The binder covers a surface of bacterial citrate lyase subunit beta made up of an exposed strand edge, the helical stretch that follows it, and the end of the C-terminal helix. All structures and binding changes described here are computed predictions, not measurements.

Target sequence: MLTRLPRLIGIALGAEDYVRNLRTERSPEGVELLFARCSILQAARSAGIQAFDTVYSDANNEEGFLREAAHIKQLGFDGKSLINPRQIELLHNLYAPTQKEVNHAKLVVEAAEASAREGRGVVSLNGKMVDSPVIERARLVLSRAELSGIREE

Starting minibinder, 90 residues: GDDDYSNSLTQGFDNLNGDKITQVVAVKAKSKKNALKLLEKFEKYAKEAVKKKPTKAYKVALKAIKALRKLVKKAKDMPGSFEITKEYTQ

Predicted complex (target, then binder):
């Protein structure tokens, strides 16, 4: 019956309570939070819901916010709690595809379309084979870029 | 006592569903009053972001924040532990 329940939308890390319970404190590198962050991610992926990272408590430190946000994005977090409205743009820009990613994704899709027109079963780009999951990710990158207003240069 | 979650807005991005943007927005605050103040500031900023760069992503973020604010206005206060979550898909 658990599979019939409405899905929870997401879970978030409460880092300040977590480190207090462990009798430690936050660090810039976040080694004290790594287990908790990975545990939340595994639970969220298993449940099919989003995982959100804790706030960055130094509200005016943009470089520190971006470093922490980039770290948790790399871990696989779907978002982050914000305390300063200026962090909206920083988080959006970080999670949007970069111009370089968009340009590469266009090349991947173009190579796939060219191979399909020529009837080839193998797609190659820059001497490397490009398989179906890579092509699918490239198409998603282009879709996300359109939503974020990013265009090929 | 944790000041880092008394006034926070959570934003989540779900780009796994193809052409749709799904944004999860949640507010966590000490009270309904604090939540409304926070959401008002975030809505003002999101409106300015849309004006500067009217991308679909920013427009969806603004709509998600507005929808969350509407839910918070209807909700009963829970002093010390006020939290409301909304999923918004466009």
């Amino acid at each position: 019956m658990l599979t019939r329940l409405p899905r929870l939308i997401g879970i978030a890390l409460g880092a300040e309570d977590y480190v207090r319970n462990l009798r430690t404190e936050r660090s810039p590198e976040g080694v004290e939070l790594l287990f908790a962050r990975c545990s939340i991610l595994q639970a969220a992926r298993s449940a099919g819901i989003q995982a959100f990272d804790t706030v960055y408590s130094d509200a005016n430190n943009e470089e520190g916010f971006l470093r922490e946000a980039a770290h948790i994005k790399q871990l696989g977090f779907d978002g982050k709690s914000l305390i300063n409205p200026r962090q909206i743009e920083l988080l959006h820009n970080l999670y949007a595809p970069t111009q370089k990613e968009v340009n590469h994704a266009k090349l991947v899709v173009e190579a796939a379309e060219a191979s399909a027109r020529e009837g080839r079963g193998v797609v190659s780009l820059n001497g490397k084979m490009v398989d179906s999951p890579v092509i699918e990710r490239a198409r998603l990158v282009l879709s996300r870029a359109e939503l974020s207003g990013i265009r090929e240069e | 006592g944790d000041d880092d979650y008394s006034n926070s807005l959570t934003q989540g991005f779900d780009n796994l569903n193809g052409d749709k943007i799904t944004q999860v927005v949640a507010v966590k605050a000490k009270s309904k009053k604090n939540a409304l103040k926070l959401l008002e500031k975030f809505e003002k900023y999101a409106k300015e972001a849309v004006k500067k760069k009217p991308t679909k992503a920013y427009k969806v973020a603004l709509k998600a924040i507005k929808a969350l604010r509407k839910l918070v206005k209807k909700a009963k206060d829970m002093p010390g532990s006020f939290e409301i979550t909304k999923e918004y898909t466009q």

In the starting complex, binder Leu9, Gln11 and Phe13 form backbone hydrogen bonds with target Leu82, Lys80 and Asp78, respectively. Phe42 and Tyr45, on the binder's second helix, cover target Pro85 and Ile88, while its third helix meets target His92 and Leu147. Each mutant is made from the running best and compared with it, and all mutations are in the binder.

Val24→Ile + Ala49→Leu increases predicted affinity and becomes the running best. On the binder's third strand, Ile24 lies against target Ile9, Gln50 and Phe52, as valine did. On the second helix, Leu49 reaches target Ile88 and Glu89, where alanine had no lasting contact. Extra nonpolar surface probably helps, though neither mutation is tested alone.

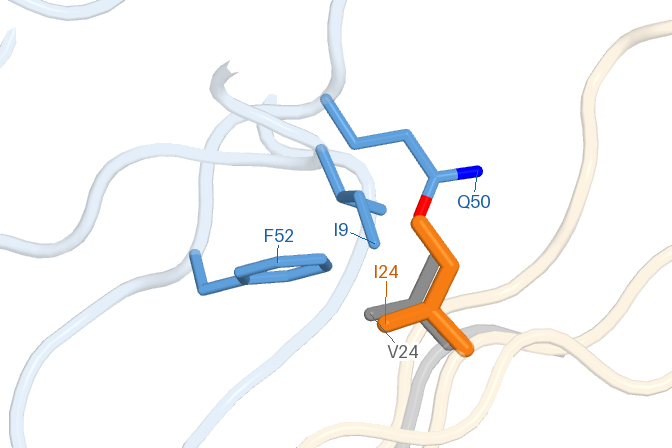
Val24→Ile, with the old side chain in gray, the new one in orange, and target Ile9, Gln50 and Phe52 in blue. These views use one predicted model apiece and draw its polar contacts as dashes; the text counts only contacts that most of the models share.

Asn7→Val + Ile24→Thr ranks lower. The smaller, polar Thr24 keeps target Phe52 but gives up Ile9 and Gln50. The binder also shifts: its loop residue Val7 takes over from Leu9 in bonding to the backbone of target Leu82, and its Thr10 loses a hydrogen bond to target Ser81. Either the thinner packing or the altered strand pairing could be responsible.

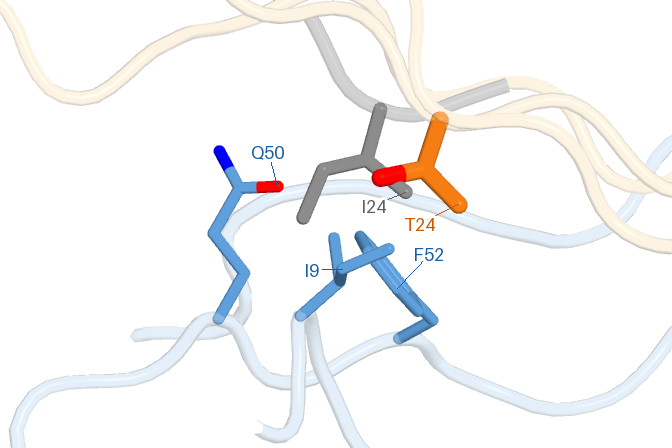
Ile24→Thr beside target Ile9, Gln50 and Phe52.

With Gln11→Lys + Tyr58→Arg, predicted affinity is much lower. Both original side chains meet target His92, glutamine through a hydrogen bond and tyrosine through packing. The mutant cannot be placed reliably on the target, so its contacts are unknown, but crowding positive charges around that histidine may be unfavorable.

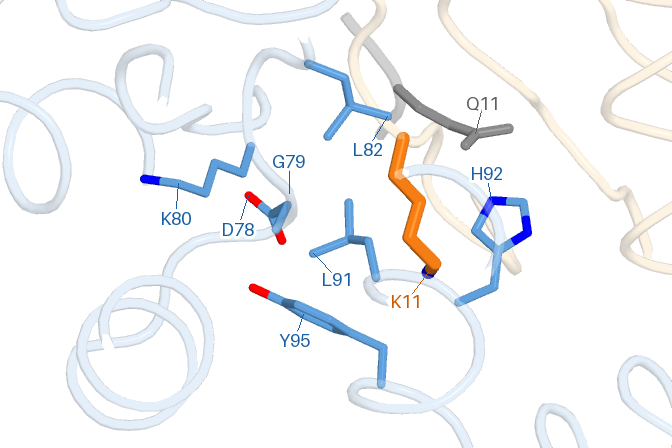
Gln11→Lys with target residues including Lys80, Leu82 and His92.

Leu9→Phe + Tyr58→Gln is predicted to diminish binding. The binder moves, although Phe9 preserves the backbone bond to target Leu82. On the third helix, Tyr58 rested against target His92 and hydrogen-bonded to Asn93, whereas glutamine only grazes His92. Losing the ring there is a plausible cost.

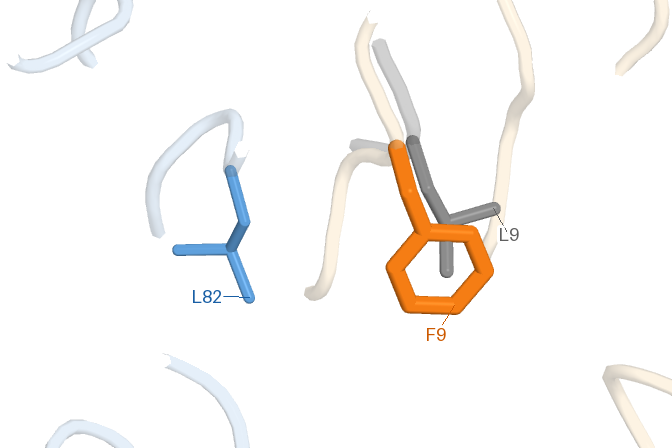
Leu9→Phe next to target Leu82.

Ser8→Asp + Tyr45→Glu decreases predicted affinity sharply. Asp8, on the first strand, settles against target Val55. Glu45 stays on target Pro85 and gains a hydrogen bond to Asn84, but lacks tyrosine's packing against Arg86 and Ile88. A carboxylate may be a poor match for this partly nonpolar patch near target Glu89.

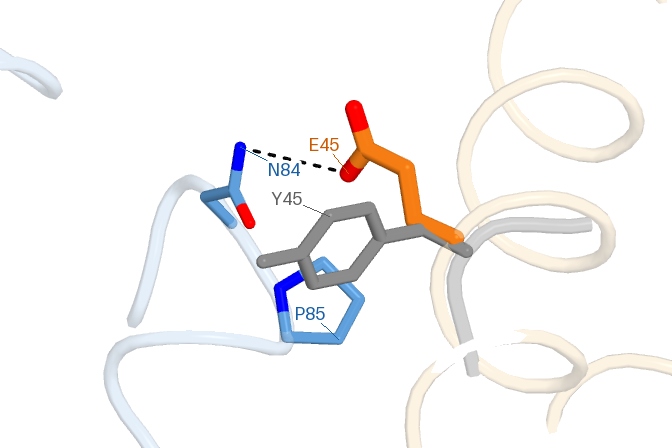
Tyr45→Glu near target Asn84 and Pro85, with the old binder overlaid on the new pose.

For Phe13→Asn + Tyr45→Gln, predicted affinity is lower. From the loop after the first strand, Phe13 lay against target Leu91, His92 and Tyr95. Asparagine loses these contacts and the backbone bond to target Asp78. Gln45 still covers target Pro85 and Ile88, which suggests that position 13 accounts for more of the decline.

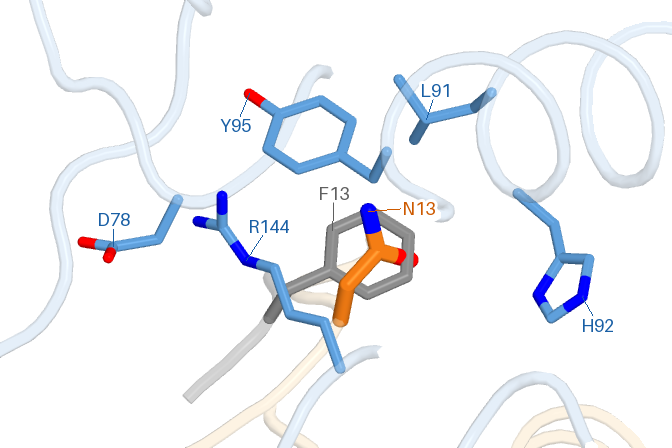
Phe13→Asn with target Asp78, Leu91, His92, Tyr95 and Arg144.

Phe42→Trp + Tyr45→Trp ranks lower than the running best. Trp42 touches the same target residues as phenylalanine, Leu82 through Pro85 and Ile88, but Trp45 loses Ile88. Contacts also rearrange farther away, with binder Ile24 leaving target Gln50 and binder Asp14 gaining it. The larger rings may disturb how the binder sits.

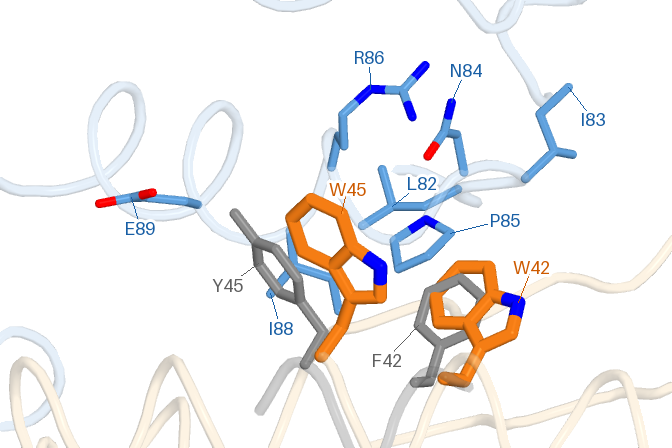
Phe42→Trp + Tyr45→Trp over target Leu82 through Arg86, Ile88 and Glu89.

With Leu9→Ile + Leu49→Phe, predicted affinity decreases. Ile9 retains the backbone bond to target Leu82, and Phe49 meets target Ile88 and Glu89 just as leucine did. The contacts do not explain this result.

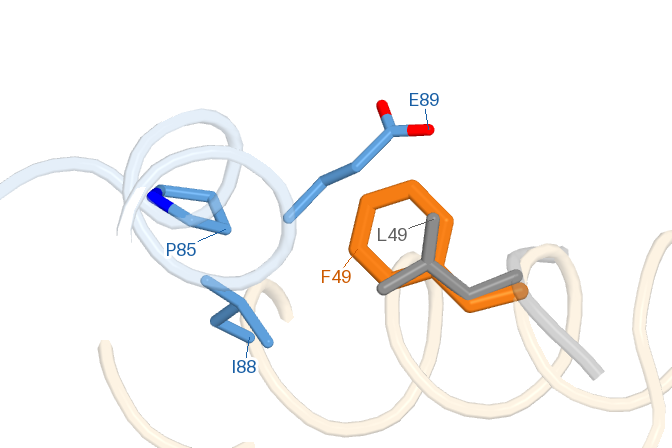
Leu49→Phe beside target Pro85, Ile88 and Glu89.

Tyr5→Met + Asp14→Glu leaves predicted affinity about the same and is not kept. On the first helix, Met5 trades target Val55 for Glu16 while staying on Ser57. Glu14 finds no stable partner, and aspartate had hardly any contact to lose. Binder Phe13 gains target Arg144 as binder Gln11 loses its bond to target His92, changes that may cancel.

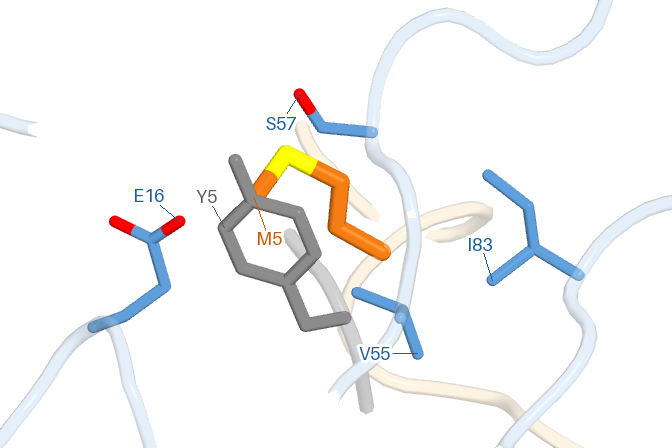
Tyr5→Met among target Glu16, Val55, Ser57 and Ile83.

Phe13→Val + Phe42→Gln is predicted to diminish binding greatly. Val13 leaves target Asp78 and the patch around Leu91, while Gln42 only brushes target Leu82 and Pro85. The binder shifts, and its Leu9 loses the backbone bond to target Leu82. Removing both rings probably takes away packing that holds the paired strand in place.

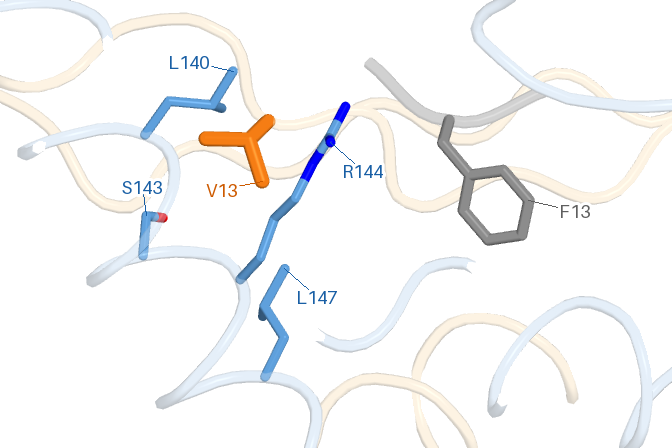
Phe13→Val near target Leu140, Ser143, Arg144 and Leu147, with the old binder overlaid on the new pose.

Phe42→Leu + Tyr45→Trp ranks far lower. Of the broad target patch under Phe42, leucine reaches only Pro85, and Trp45 again misses target Ile88. The earlier mutant with Trp45 differed only in having tryptophan at 42 and fell less far. This suggests that position 42 needs the breadth of an aromatic ring as well as hydrophobicity.

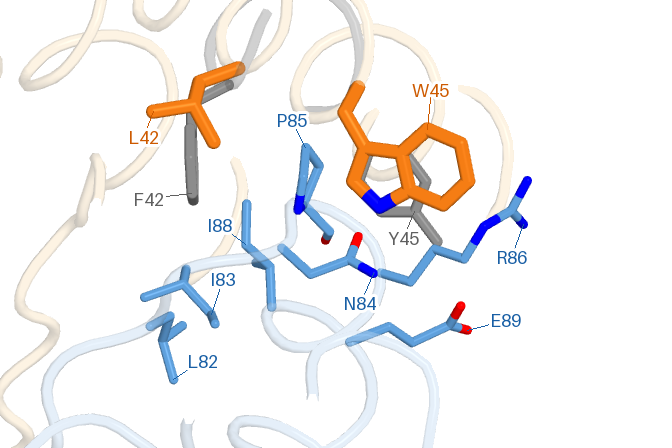
Phe42→Leu + Tyr45→Trp over target Leu82 through Arg86, Ile88 and Glu89.

For Tyr5→Phe + Tyr58→Arg, predicted affinity decreases steeply. Phe5 loses target Ser57 and scarcely reaches Val55. Arg58 leaves target His92 and Asn93 for a salt bridge with Glu89, while the binder moves and its Lys52 loses a bridge to that same glutamate. The new ion pair thus seems only to replace an existing one, at the expense of tyrosine's packing.

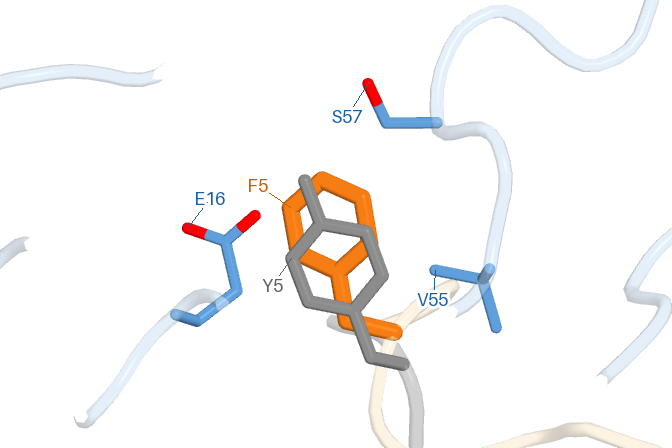
Tyr5→Phe beside target Glu16, Val55 and Ser57.

Phe13→Met + Asn15→Thr is predicted to boost binding, and both mutations are carried forward. Met13 keeps the backbone bond to target Asp78 and lies against Leu91 and Tyr95. Position 15, on the second strand, makes only glancing contacts, first with target Leu140 and Arg144 and now with Gln50. Flexible methionine may fit the nonpolar patch more easily, but the contacts show no clear gain.

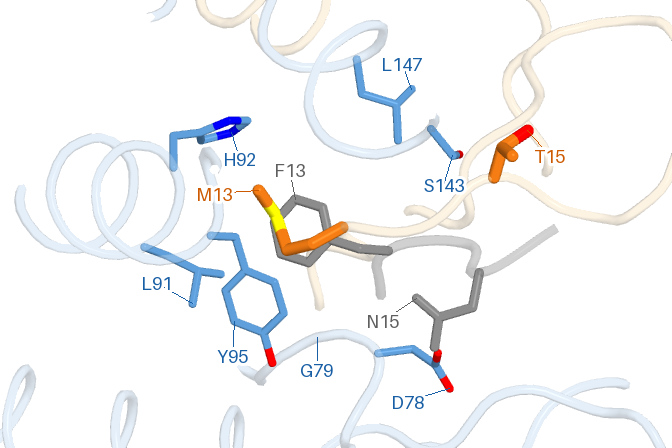
Phe13→Met + Asn15→Thr with target residues including Asp78, Leu91, His92 and Tyr95.

Asp14→Pro + Tyr45→Lys ranks higher and becomes the running best. Pro14 rests on target Leu147, which aspartate only skimmed, and may stiffen the loop. Lys45 gives up tyrosine's contacts with target Arg86 and Glu89 but lies along Pro85 and Ile88, presumably using its hydrocarbon stem. Binder Leu16 and Lys56 also gain target Glu146, and binder Lys53 forms a salt bridge with target Glu152, so closer contact with the target's C-terminal end may contribute.

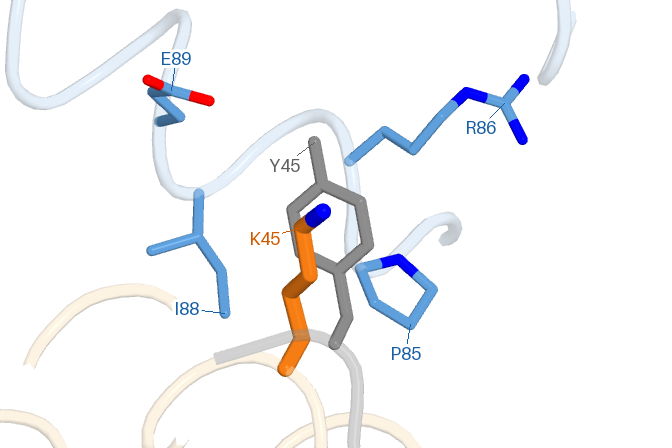
Tyr45→Lys beside target Pro85, Arg86, Ile88 and Glu89.

With Asp4→Val + Tyr5→Arg, predicted affinity is essentially unchanged, and the running best stays. Tyr5 had been lying against target Glu16, Ser57 and Ile83, but neither new residue holds a contact. Binder Glu87 also loses its salt bridge to target Arg7. These interactions appear to be dispensable.

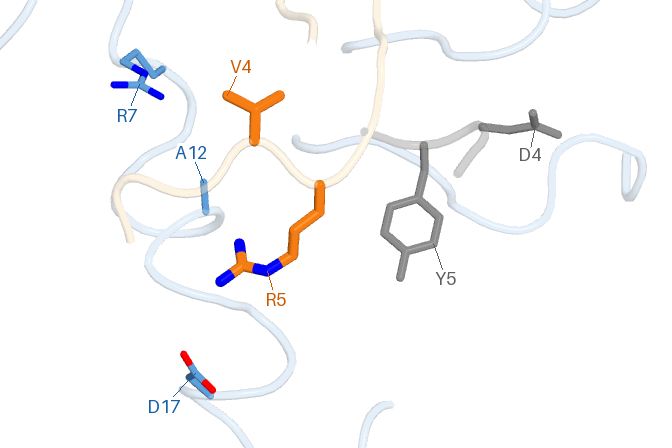
Asp4→Val + Tyr5→Arg with target Arg7, Ala12 and Asp17, the old binder overlaid on the new pose.

Gln11→Met + Met13→Arg ranks about level and is not adopted. Both positions keep their backbone bonds. Met11 exchanges the hydrogen bond to target His92 for packing against Leu82 and Ile88. Arg13 loses target Leu91 and His92 and hydrogen-bonds to Gln50 and the Tyr95 backbone, but brings its charge close to target Arg144. The gains and costs plausibly balance.

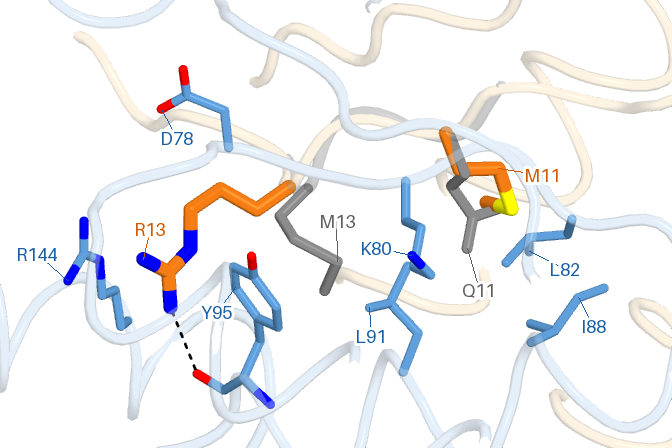
Gln11→Met + Met13→Arg with target residues including Leu82, Ile88, Tyr95 and Arg144.

Gln11→Trp + Ile24→Ser makes little difference to predicted affinity, so the running best stands. Trp11 keeps glutamine's hydrogen bonds and spreads across target Leu82, Ile88, Leu91 and His92. Ser24 gives up nearly all of isoleucine's contact with target Ile9, Gln50 and Phe52. Added packing at one site may offset its loss at the other.

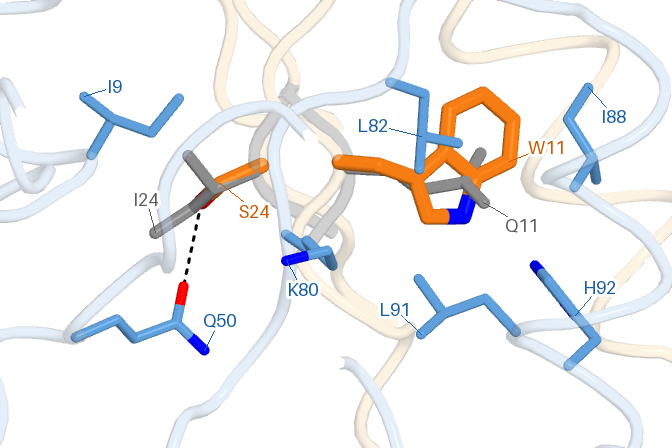
Gln11→Trp + Ile24→Ser with target residues including Ile9, Gln50, Leu82 and His92.

The best design overall carries Phe13→Met + Asp14→Pro + Asn15→Thr + Val24→Ile + Tyr45→Lys + Ala49→Leu, and its predicted affinity is far higher than that of the start.

Final sequence: GDDDYSNSLTQGMPTLNGDKITQIVAVKAKSKKNALKLLEKFEKKAKELVKKKPTKAYKVALKAIKALRKLVKKAKDMPGSFEITKEYTQ

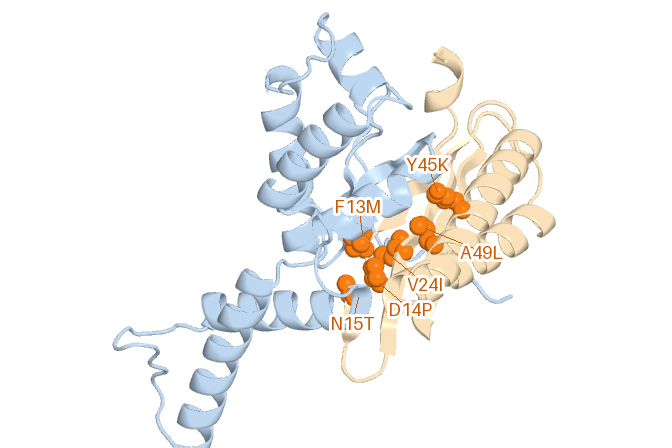
The final complex, with the target in pale blue, the binder in pale orange, and side chains that differ from the start as orange spheres.

The predictions favor a binder whose residues 9, 11 and 13 pair with the backbone of target Leu82, Lys80 and Asp78, with nonpolar packing around that strand. Because the mutations come in pairs, preferences at single positions are inferences. The clearest is for phenylalanine at binder position 42, spanning target Leu82 through Pro85 and Ile88. Methionine suits position 13 against target Leu91 and Tyr95, and the other workable residues there, phenylalanine and arginine, also preserve the backbone bond.

Around this core, the favored design places Ile24 on target Ile9 and Phe52, Lys45 and Leu49 on target Ile88, Tyr58 on target His92, and Pro14 on target Leu147. Its third helix bonds to the Leu147 backbone, and nearby lysines pair with target Glu89, Glu146 and Glu152. Binder positions 4 and 5 appear permissive, and position 11 accepts large uncharged side chains.

The predictions argue against combinations that put asparagine or valine at binder position 13, glutamate or tryptophan at 45, or a replacement for Phe42 or Tyr58, and against changes that pull the first strand out of register with the target.